The target here is an actophorin-like protein from the coral Acropora, a relative of the actin-binding cofilins. The binder is a nanobody, a single antibody domain that reaches its target mainly through three loops, CDR1, CDR2 and CDR3. Residues are numbered straight along each chain.

Target sequence: MANSGVTVSEDCIKRFNEMKKDHKHSFLIMSIKGQKQVEVDELGKQNTPEDNNEETFNTMKKKVLEQNEPKYIVFDFLYETNDGRRDKLAFINWCSDDCNVKKKMLHSSSEDAVKKAVNGVQIKVQANDRGELDYQAILERLRRSGK

Starting binder sequence: QVQLQESGGGLVQAGGSLRLSCAASGGTDSIRAMAWFRQAPGKAREFAAGIERYYGFTDYEDSVKGRFTISRDNAKNTMYLQMNSLKPEDTAVYYCAASDDSSRYVSRSPEGYDYWGKGTQVTVSS

Structure prediction before any mutation:
Amino acid sequence: MANSGVTVSEDCIKRFNEMKKDHKHSFLIMSIKGQKQVEVDELGKQNTPEDNNEETFNTMKKKVLEQNEPKYIVFDFLYETNDGRRDKLAFINWCSDDCNVKKKMLHSSSEDAVKKAVNGVQIKVQANDRGELDYQAILERLRRSGK
Amino acid sequence: QVQLQESGGGLVQAGGSLRLSCAASGGTDSIRAMAWFRQAPGKAREFAAGIERYYGFTDYEDSVKGRFTISRDNAKNTMYLQMNSLKPEDTAVYYCAASDDSSRYVSRSPEGYDYWGKGTQVTVSS
């Protein structure tokens, strides 16, 4: 697999660790800037017991779709099980089929560096159209991972 | 090793109040959830209330809702149970429990907890 030479900013690593270790952000959106570095685009607010996790996801999705750029996303899924509520992190690689070929190639070749920087997500998901960026579908895959 | 120390138990008349404390020490950075379980004479150990460390998510057994309030002080690694409007049926040994499963909030099952205190007696007289 080719390595693009794009770096992952320290801020991405810091904010991911805040999600993983301290549960401080509901989501993290990252993208490549200047063809050189993956940087933080946006952070979600910390979840609260009153928040609807699917509404949070759809708010994030709307922001991502409005920008029409490839994104690396970490989302904190909150869901109910037979033994109480859980949360788990999913990595979502968003790259629309309609995106510019050069952007797609740079995004794809940089993905491994991002995955290493966000070590500890429970599942990794590819999404190439708006239908694949779907809360219930990703949550179902996460439930089945069990790990 | 995580160690849990309960305090605040005692004898109280029906309608009264008590506040239980559970202080956690040793390796406490890993604790995701803490809970109170209670065991009345001749009965199984049962969930009373639990609290999740990061979001403040709480859960209560139905018979204590509205009467018991669980809270936490993360700086002191201490959980509290404010018990109001106490009834004779609240008489039990109350156990503090803690879980280090980073993905799970509060469990109502004793099996969801990795660490346990020795318990504190609460006796509610009529």

How does the starting design sit? Its CDR3 runs beside a target strand, with backbone hydrogen bonds from Y105 to R85 and from S103 to D87. Around these, D101 forms a salt bridge with R86, and R104 forms one with D83. From CDR1, R32 pairs with D87. From CDR2, Y54 and Y55 reach the target's K21 to H23 region, Y55 also meets Q46, N47, D76 and D87, and F57 rests against P49 and R85.

Every structure and every change in binding described here is a computer model's prediction; none has been observed in an experiment.

## Trial 1: positions 104 and 106

Do R104->K and V106->I, made together, improve the binder's affinity for the target? In the parent sequence, R104 forms a salt bridge with the target's D83 and lies along R86, a residue of like charge. V106 only grazes D83, G84 and R85.

Yes, predicted affinity improves, and both mutations are carried forward. K104 still lies along R86 but loses the salt bridge with D83, while I106 gains a backbone-to-backbone hydrogen bond with R85. Elsewhere, D101 loses its salt bridge with R86. The added backbone bond may help, but the pair was tested together, so neither mutation can take the credit.

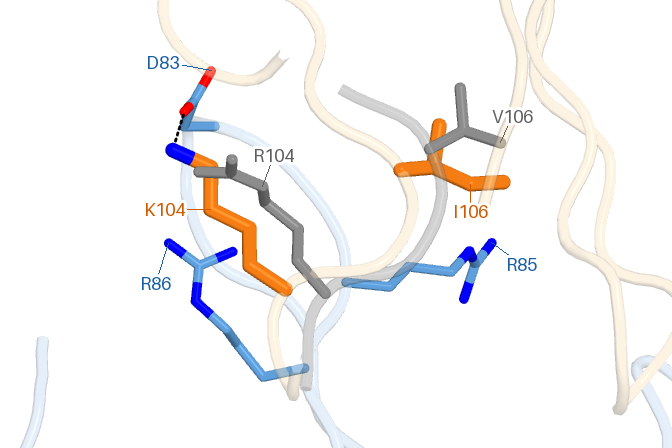
R104->K and V106->I in close-up, with old side chains in gray, new ones in orange and the target's D83, R85 and R86 in blue. In every panel, a dashed line is a polar contact in that particular model; only those that persist from model to model count as bonds in the text.

## Trial 2: position 32

Is R32->L likely to strengthen binding? R32, in CDR1, rests on the target's H23 and forms a salt bridge with D87.

No, it probably weakens it, and by a large margin in the prediction. The parent sequence stays. The model finds no reliable placement for this variant, so there are no new contacts to read. A plausible reason is charge: leucine cannot pair with the acidic D87.

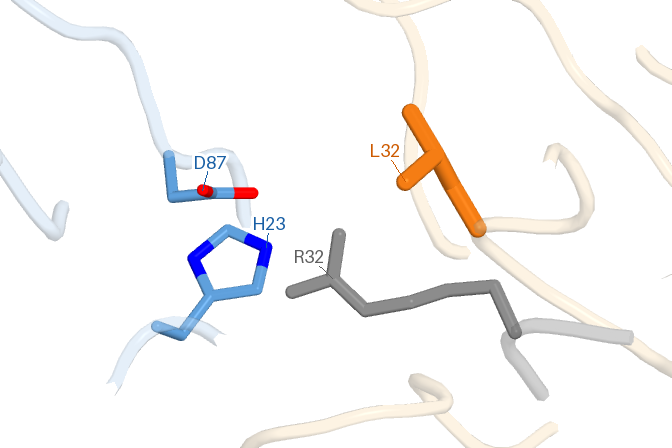
R32->L beside the target's H23 and D87.

## Trial 3: position 104

Which way does K104->I move binding? K104 lies along the target's R86, positive beside positive.

Upward: binding is predicted to improve by a large margin, and I104 joins the parent sequence. The isoleucine now nestles against both D83 and R86. Nearby, F57 reaches T48 and D101 settles against H23. The likely reason is that an uncharged, greasy side chain removes the repulsion with R86 and still fills the space.

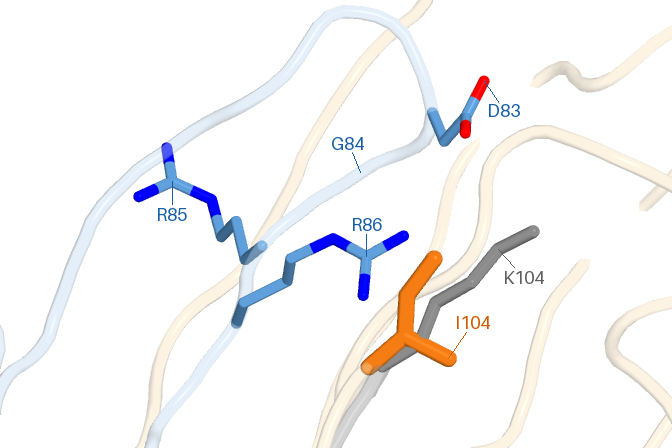
K104->I beside the target's D83, G84, R85 and R86.

## Trial 4: position 109

Does S109->K improve affinity for the target? S109 sits late in CDR3 and makes only marginal contact with D83.

No, predicted affinity holds about steady, and the parent sequence is kept. Yet K109 does lie against D83 and form a salt bridge with it. The contacts alone don't explain why this brings no gain; a new salt bridge, it seems, is no guarantee of a better prediction.

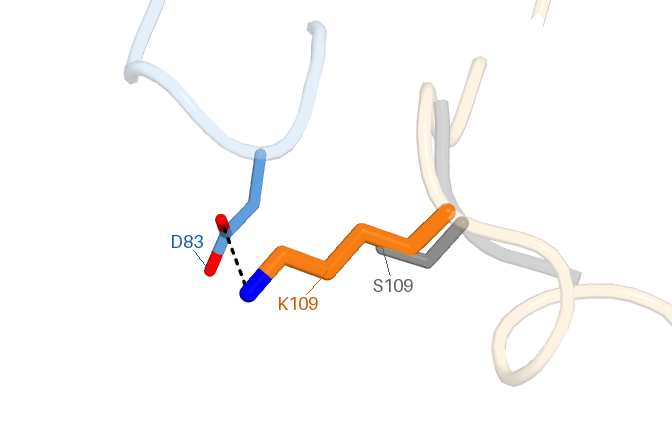
S109->K beside the target's D83.

## Trial 5: position 101

Is D101->G likely to strengthen binding? D101 hydrogen-bonds to the target's H23 and rests against it.

No, it probably weakens it, and the parent sequence stays. G101 keeps no lasting contact with the target. Y55 picks up a hydrogen bond to H23, but R32 loses its own. Glycine has no side chain to offer H23, which probably accounts for the loss.

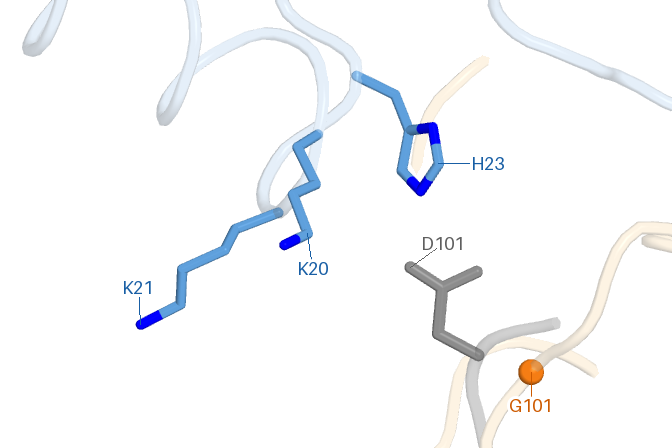
D101->G near the target's K20, K21 and H23.

## Trial 6: position 105

What direction does binding take with Y105->D? Y105 lies across the target's R85, R86 and D87, and its backbone pairs with that of R85.

Downward: binding is predicted to deteriorate severely, so the mutation is dropped. D105 does form a salt bridge with R85 and touches G84, but the backbone pairing is gone and the whole binder shifts. The small acid probably cannot replace the broad aromatic surface that covered three target residues.

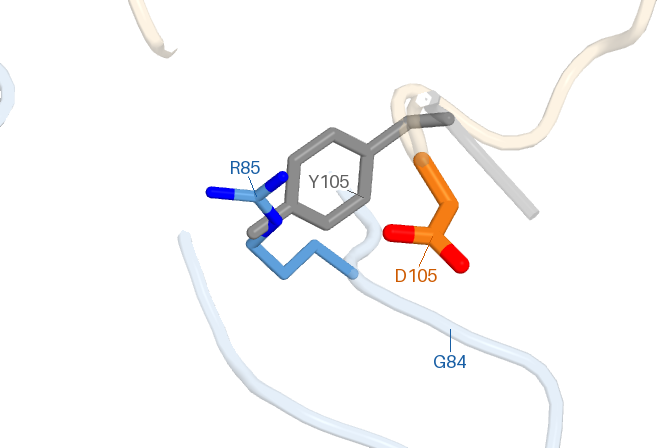
Y105->D near the target's G84 and R85, with the old binder laid onto the new pose.

## Trial 7: positions 56 and 107

Do G56->N and S107->K together improve affinity? Both old residues are peripheral: G56 skims the target's P49, and S107 skims D83 and G84.

No, predicted affinity drops sharply, and the parent sequence stays. N56 still only skims P49, and K107 has no lasting contact. D101 loses its contacts with H23, and R32 loses its hydrogen bond there, while Y54, Y55 and S103 gain hydrogen bonds to K21's backbone, H23 and R86. The contacts don't show which mutation is to blame.

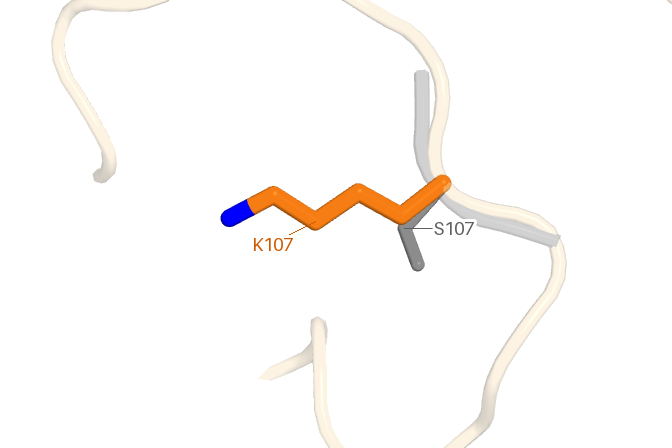
S107->K with the old binder laid onto the new pose; no target residue is close enough to be drawn.

## Trial 8: positions 55 and 103

Are Y55->K and S103->D likely to strengthen binding as a pair? Y55 rests against the target's H23, N47, L78 and D87 and hydrogen-bonds to D76 and D87. S103 pairs backbone to backbone with D87.

No, the pair probably weakens it greatly, and neither mutation is kept. K55 forms salt bridges with D76 and D87 but otherwise touches only N47. D103 keeps its backbone bond and adds contact with K88. D59 gains a salt bridge with R85, while F57 moves off R85. Lysine's lack of an aromatic ring may matter at 55, but the two mutations can't be separated.

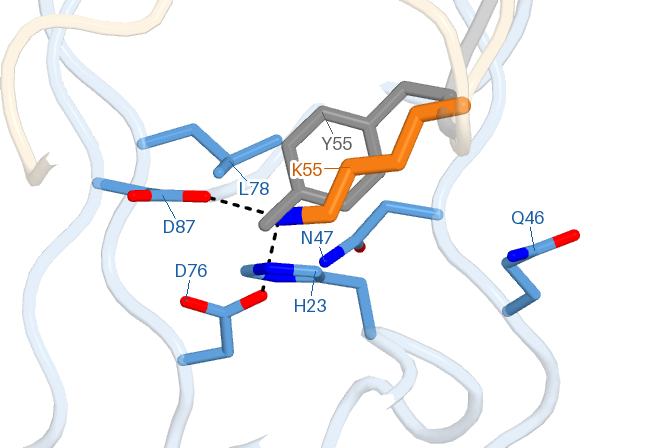
Y55->K beside the target's H23, Q46, N47, D76, L78 and D87.

## Trial 9: positions 55 and 105

Which way do Y55->F and Y105->A move binding together? Y55 combines ring contacts on H23, N47, L78 and D87 with hydrogen bonds to D76 and D87. Y105 covers R85, R86 and D87 and pairs with R85's backbone.

Downward: a large loss is predicted, and the parent sequence stands. No dependable pose emerges. F55 keeps a ring but gives up the hydroxyl, while A105 gives up nearly all of its side chain. Lost aromatic surface at 105 is one likely cause, though the share of each mutation is unknown.

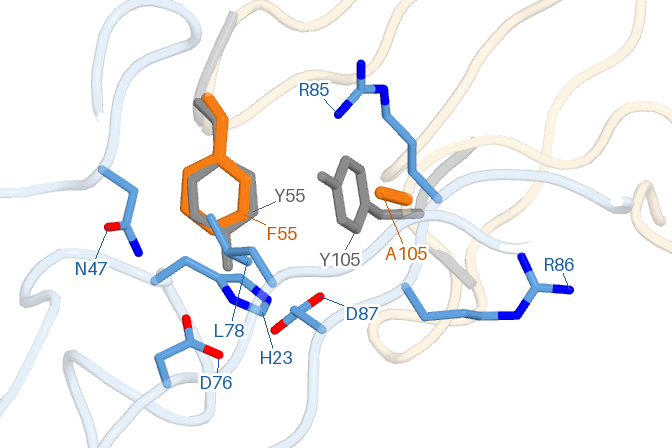
Y55->F and Y105->A near the target's H23, N47, D76, L78, R85, R86 and D87.

## Trial 10: positions 32 and 57

Do R32->K and F57->R improve affinity when made together? R32 hydrogen-bonds to H23 and forms a salt bridge with D87. F57 sits among the target's T48, P49, L78 and R85.

No, predicted affinity falls heavily, and both mutations are left behind. The model gives no trustworthy pose. K32 preserves the positive charge, whereas R57 brings a new one close to the target's R85, a possible source of repulsion. The pairing leaves the effect of K32 unresolved.

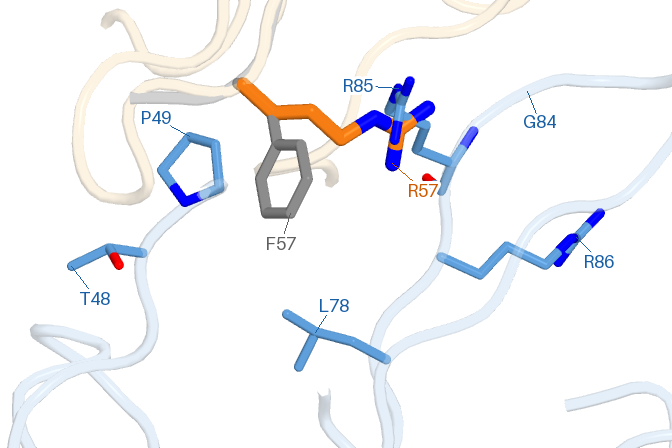
F57->R laid onto the earlier design's pose, near the target's T48, P49, L78, G84, R85 and R86.

## Trial 11: positions 55 and 58

Are Y55->G and T58->Q likely to strengthen binding? Y55 makes the same ring contacts and hydrogen bonds as before, while T58 just brushes the target's R85.

No, they probably weaken it badly, and the parent sequence is unchanged. Again no pose can be relied on. Glycine strips away everything Y55's side chain offered, which is the likelier problem, but T58->Q was not tested alone.

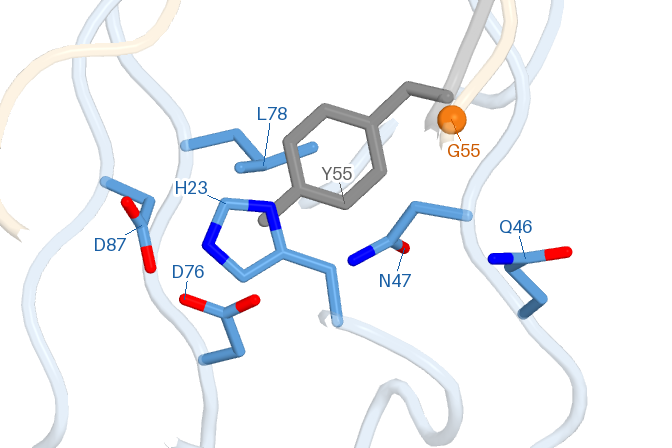
Y55->G near the target's H23, Q46, N47, D76, L78 and D87.

## Trial 12: position 57

What happens to binding with F57->L, one greasy side chain for another? F57 touches the target's T48, P49, L78 and R85.

Downward: binding is predicted to deteriorate by a large margin, and F57 stays. The variant has no reliable pose. Since leucine is also hydrophobic, greasiness alone seems not to be enough; the flat aromatic ring probably matters.

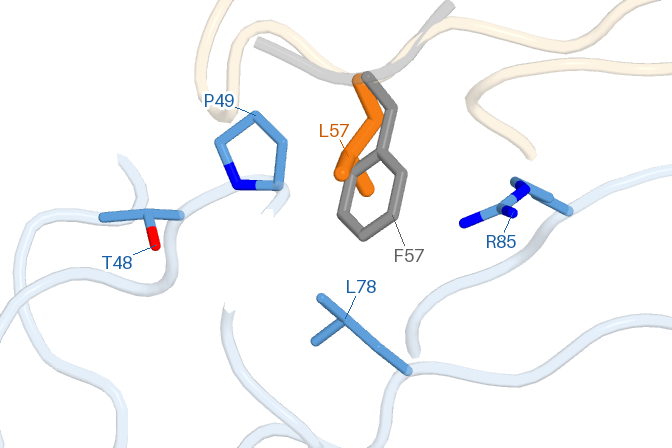
F57->L beside the target's T48, P49, L78 and R85.

## Trial 13: position 106

Does I106->W improve affinity? I106 lies against the target's R85 and pairs with its backbone.

No, predicted affinity drops, and I106 remains. W106 keeps both of those contacts. S103 gains a hydrogen bond to R86 and Y105 reaches L78, but F57 lets go of T48 and L78, and D101 loses its hydrogen bond to H23. Tryptophan's bulk may be disturbing its neighbors.

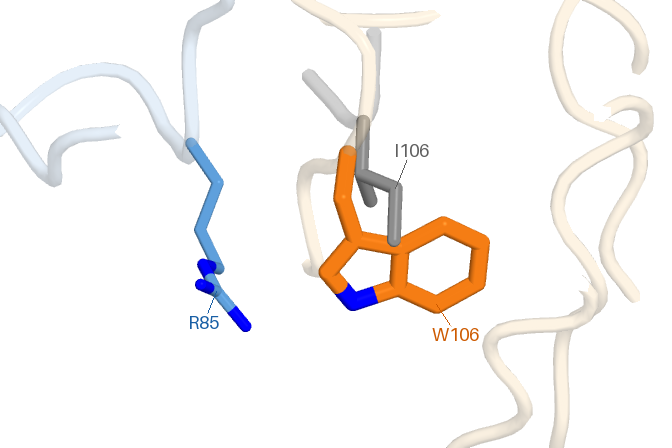
I106->W beside the target's R85.

## Trial 14: position 102

Is S102->K likely to strengthen binding? S102 has only a fleeting contact with the target's D87.

Yes, likely: the prediction is better, and K102 is carried forward. Its contact with D87 is just as slight as before, so the contacts don't explain the gain. A positive charge in the neighborhood of acidic D87 may help, but that is a tentative reading.

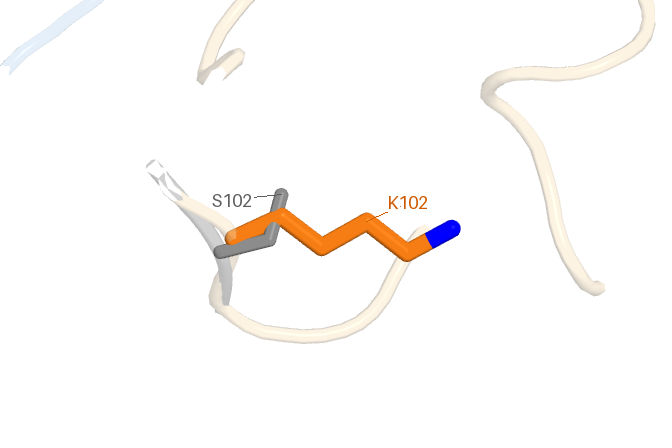
S102->K in CDR3; no target residue is close enough to be drawn.

## Trial 15: position 109 revisited

Now that K102 is in the parent sequence, which way does S109->K move binding? S109 still has only slight contact with D83.

No directional change: predicted binding stays about the same, and S109 is kept. K109 again lies against D83 and forms a salt bridge. As before, the contacts don't say why this adds nothing.

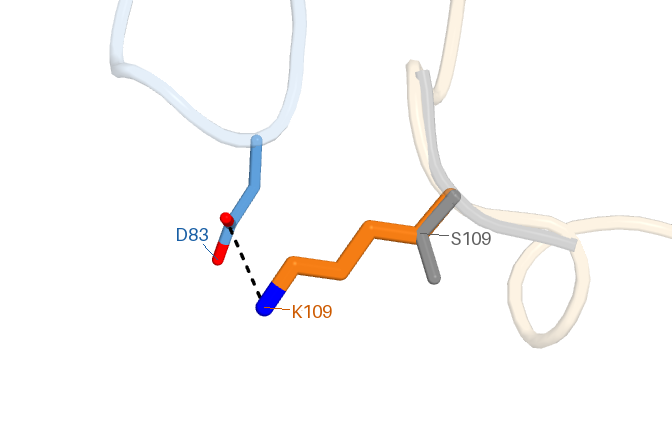
S109->K beside the target's D83, in the parent sequence that carries K102.

## Trial 16: position 55

Does Y55->T, alone this time, improve affinity? Y55 touches H23, N47, L78 and D87 and hydrogen-bonds to D76 and D87.

No, predicted affinity drops steeply, and Y55 stays. No dependable pose is found. Threonine keeps a hydroxyl but has no ring, so the likely loss is tyrosine's reach and aromatic surface.

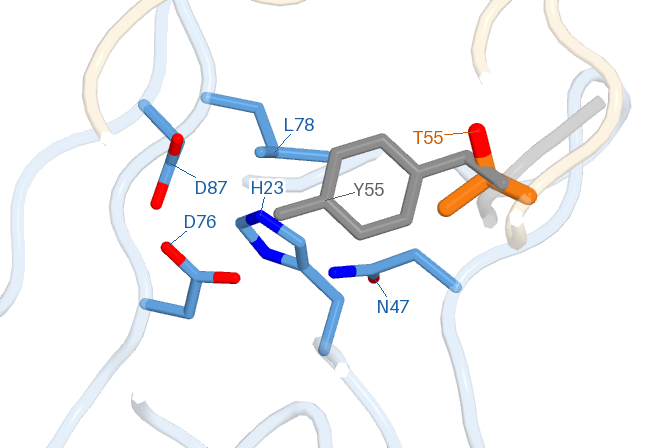
Y55->T near the target's H23, N47, D76, L78 and D87.

## Trial 17: position 108

Is R108->K, which keeps the positive charge, likely to strengthen binding? R108 rests on the target's D83 and pairs with its backbone.

No, it probably weakens it, and R108 remains. K108 is left with a glancing contact on D83 and no backbone bond, although D59 gains a salt bridge with R85. Charge alone evidently doesn't preserve the arrangement; arginine's larger head group may hold it better.

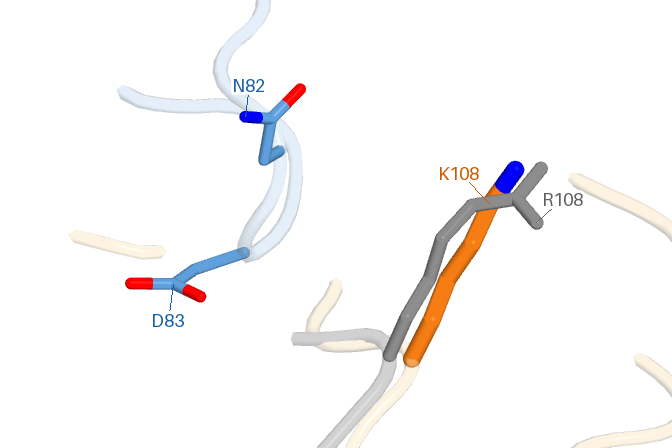
R108->K beside the target's N82 and D83.

## Trial 18: position 101 revisited

What direction does binding take with D101->N, a side chain of nearly the same size? D101 hydrogen-bonds to H23 and rests against it.

Downward: binding is predicted to deteriorate, and D101 stays. N101 has no lasting contact with the target, though Y105 gains contact with L78. Asparagine lacks aspartate's negative charge, which may be what favors the contact with H23.

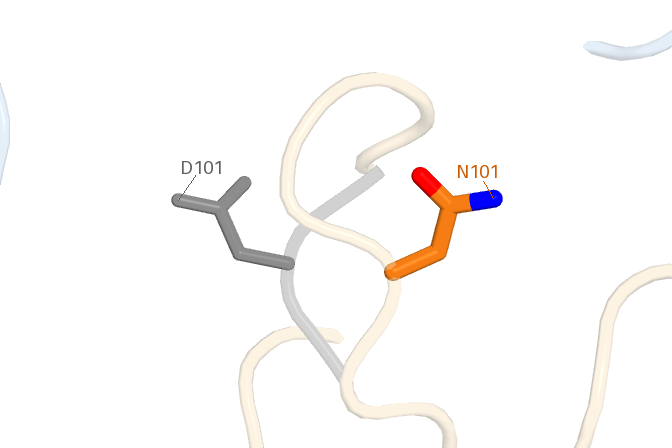
D101->N with the old binder laid onto the new pose; no target residue is close enough to be drawn.

## What this target wants from a binder

The overall best is the parent sequence left after the last trial: the starting design with S102->K, R104->I and V106->I. It is predicted to bind far better than the start.

Final binder sequence: QVQLQESGGGLVQAGGSLRLSCAASGGTDSIRAMAWFRQAPGKAREFAAGIERYYGFTDYEDSVKGRFTISRDNAKNTMYLQMNSLKPEDTAVYYCAASDDKSIYISRSPEGYDYWGKGTQVTVSS

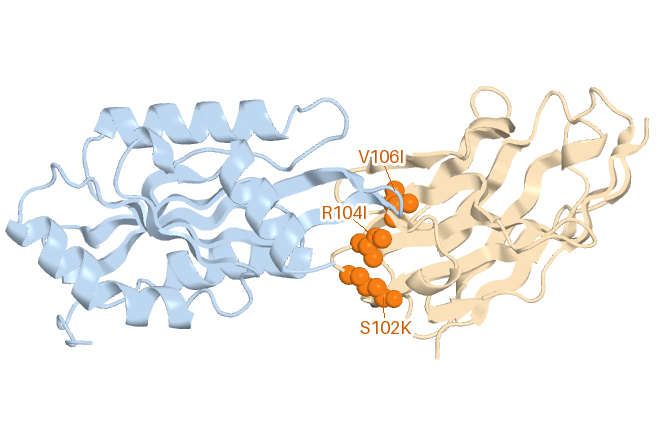
The whole final complex, with the target in pale blue, the binder in pale orange and the side chains changed from the start as orange spheres.

What do the predictions favor? First, aromatic side chains at three positions: Y55 over H23, N47, L78 and D87; F57 among T48, P49, L78 and R85; and Y105 across R85, R86 and D87. Threonine at 55, leucine at 57 and aspartate at 105 each fail badly alone. Whether phenylalanine could serve at 55 remains open.

Second, charge in the right places. Arginine at 32 suits D87, and leucine there does not; lysine was tried only alongside another mutation. Aspartate at 101 suits H23 better than glycine or asparagine. Arginine at 108 suits D83 better than lysine.

Third, a greasy, uncharged residue at 104, where isoleucine is strongly favored over lysine beside R86. At 106, isoleucine is preferred to tryptophan, though its advantage over valine was never isolated. Lysine at 102 helps for reasons the contacts leave unclear, and 109 accepts serine or lysine alike.

What should be avoided? Placing positive charge against R86, trading away the aromatic residues, and assuming that a new salt bridge will pay for lost surface or backbone pairing.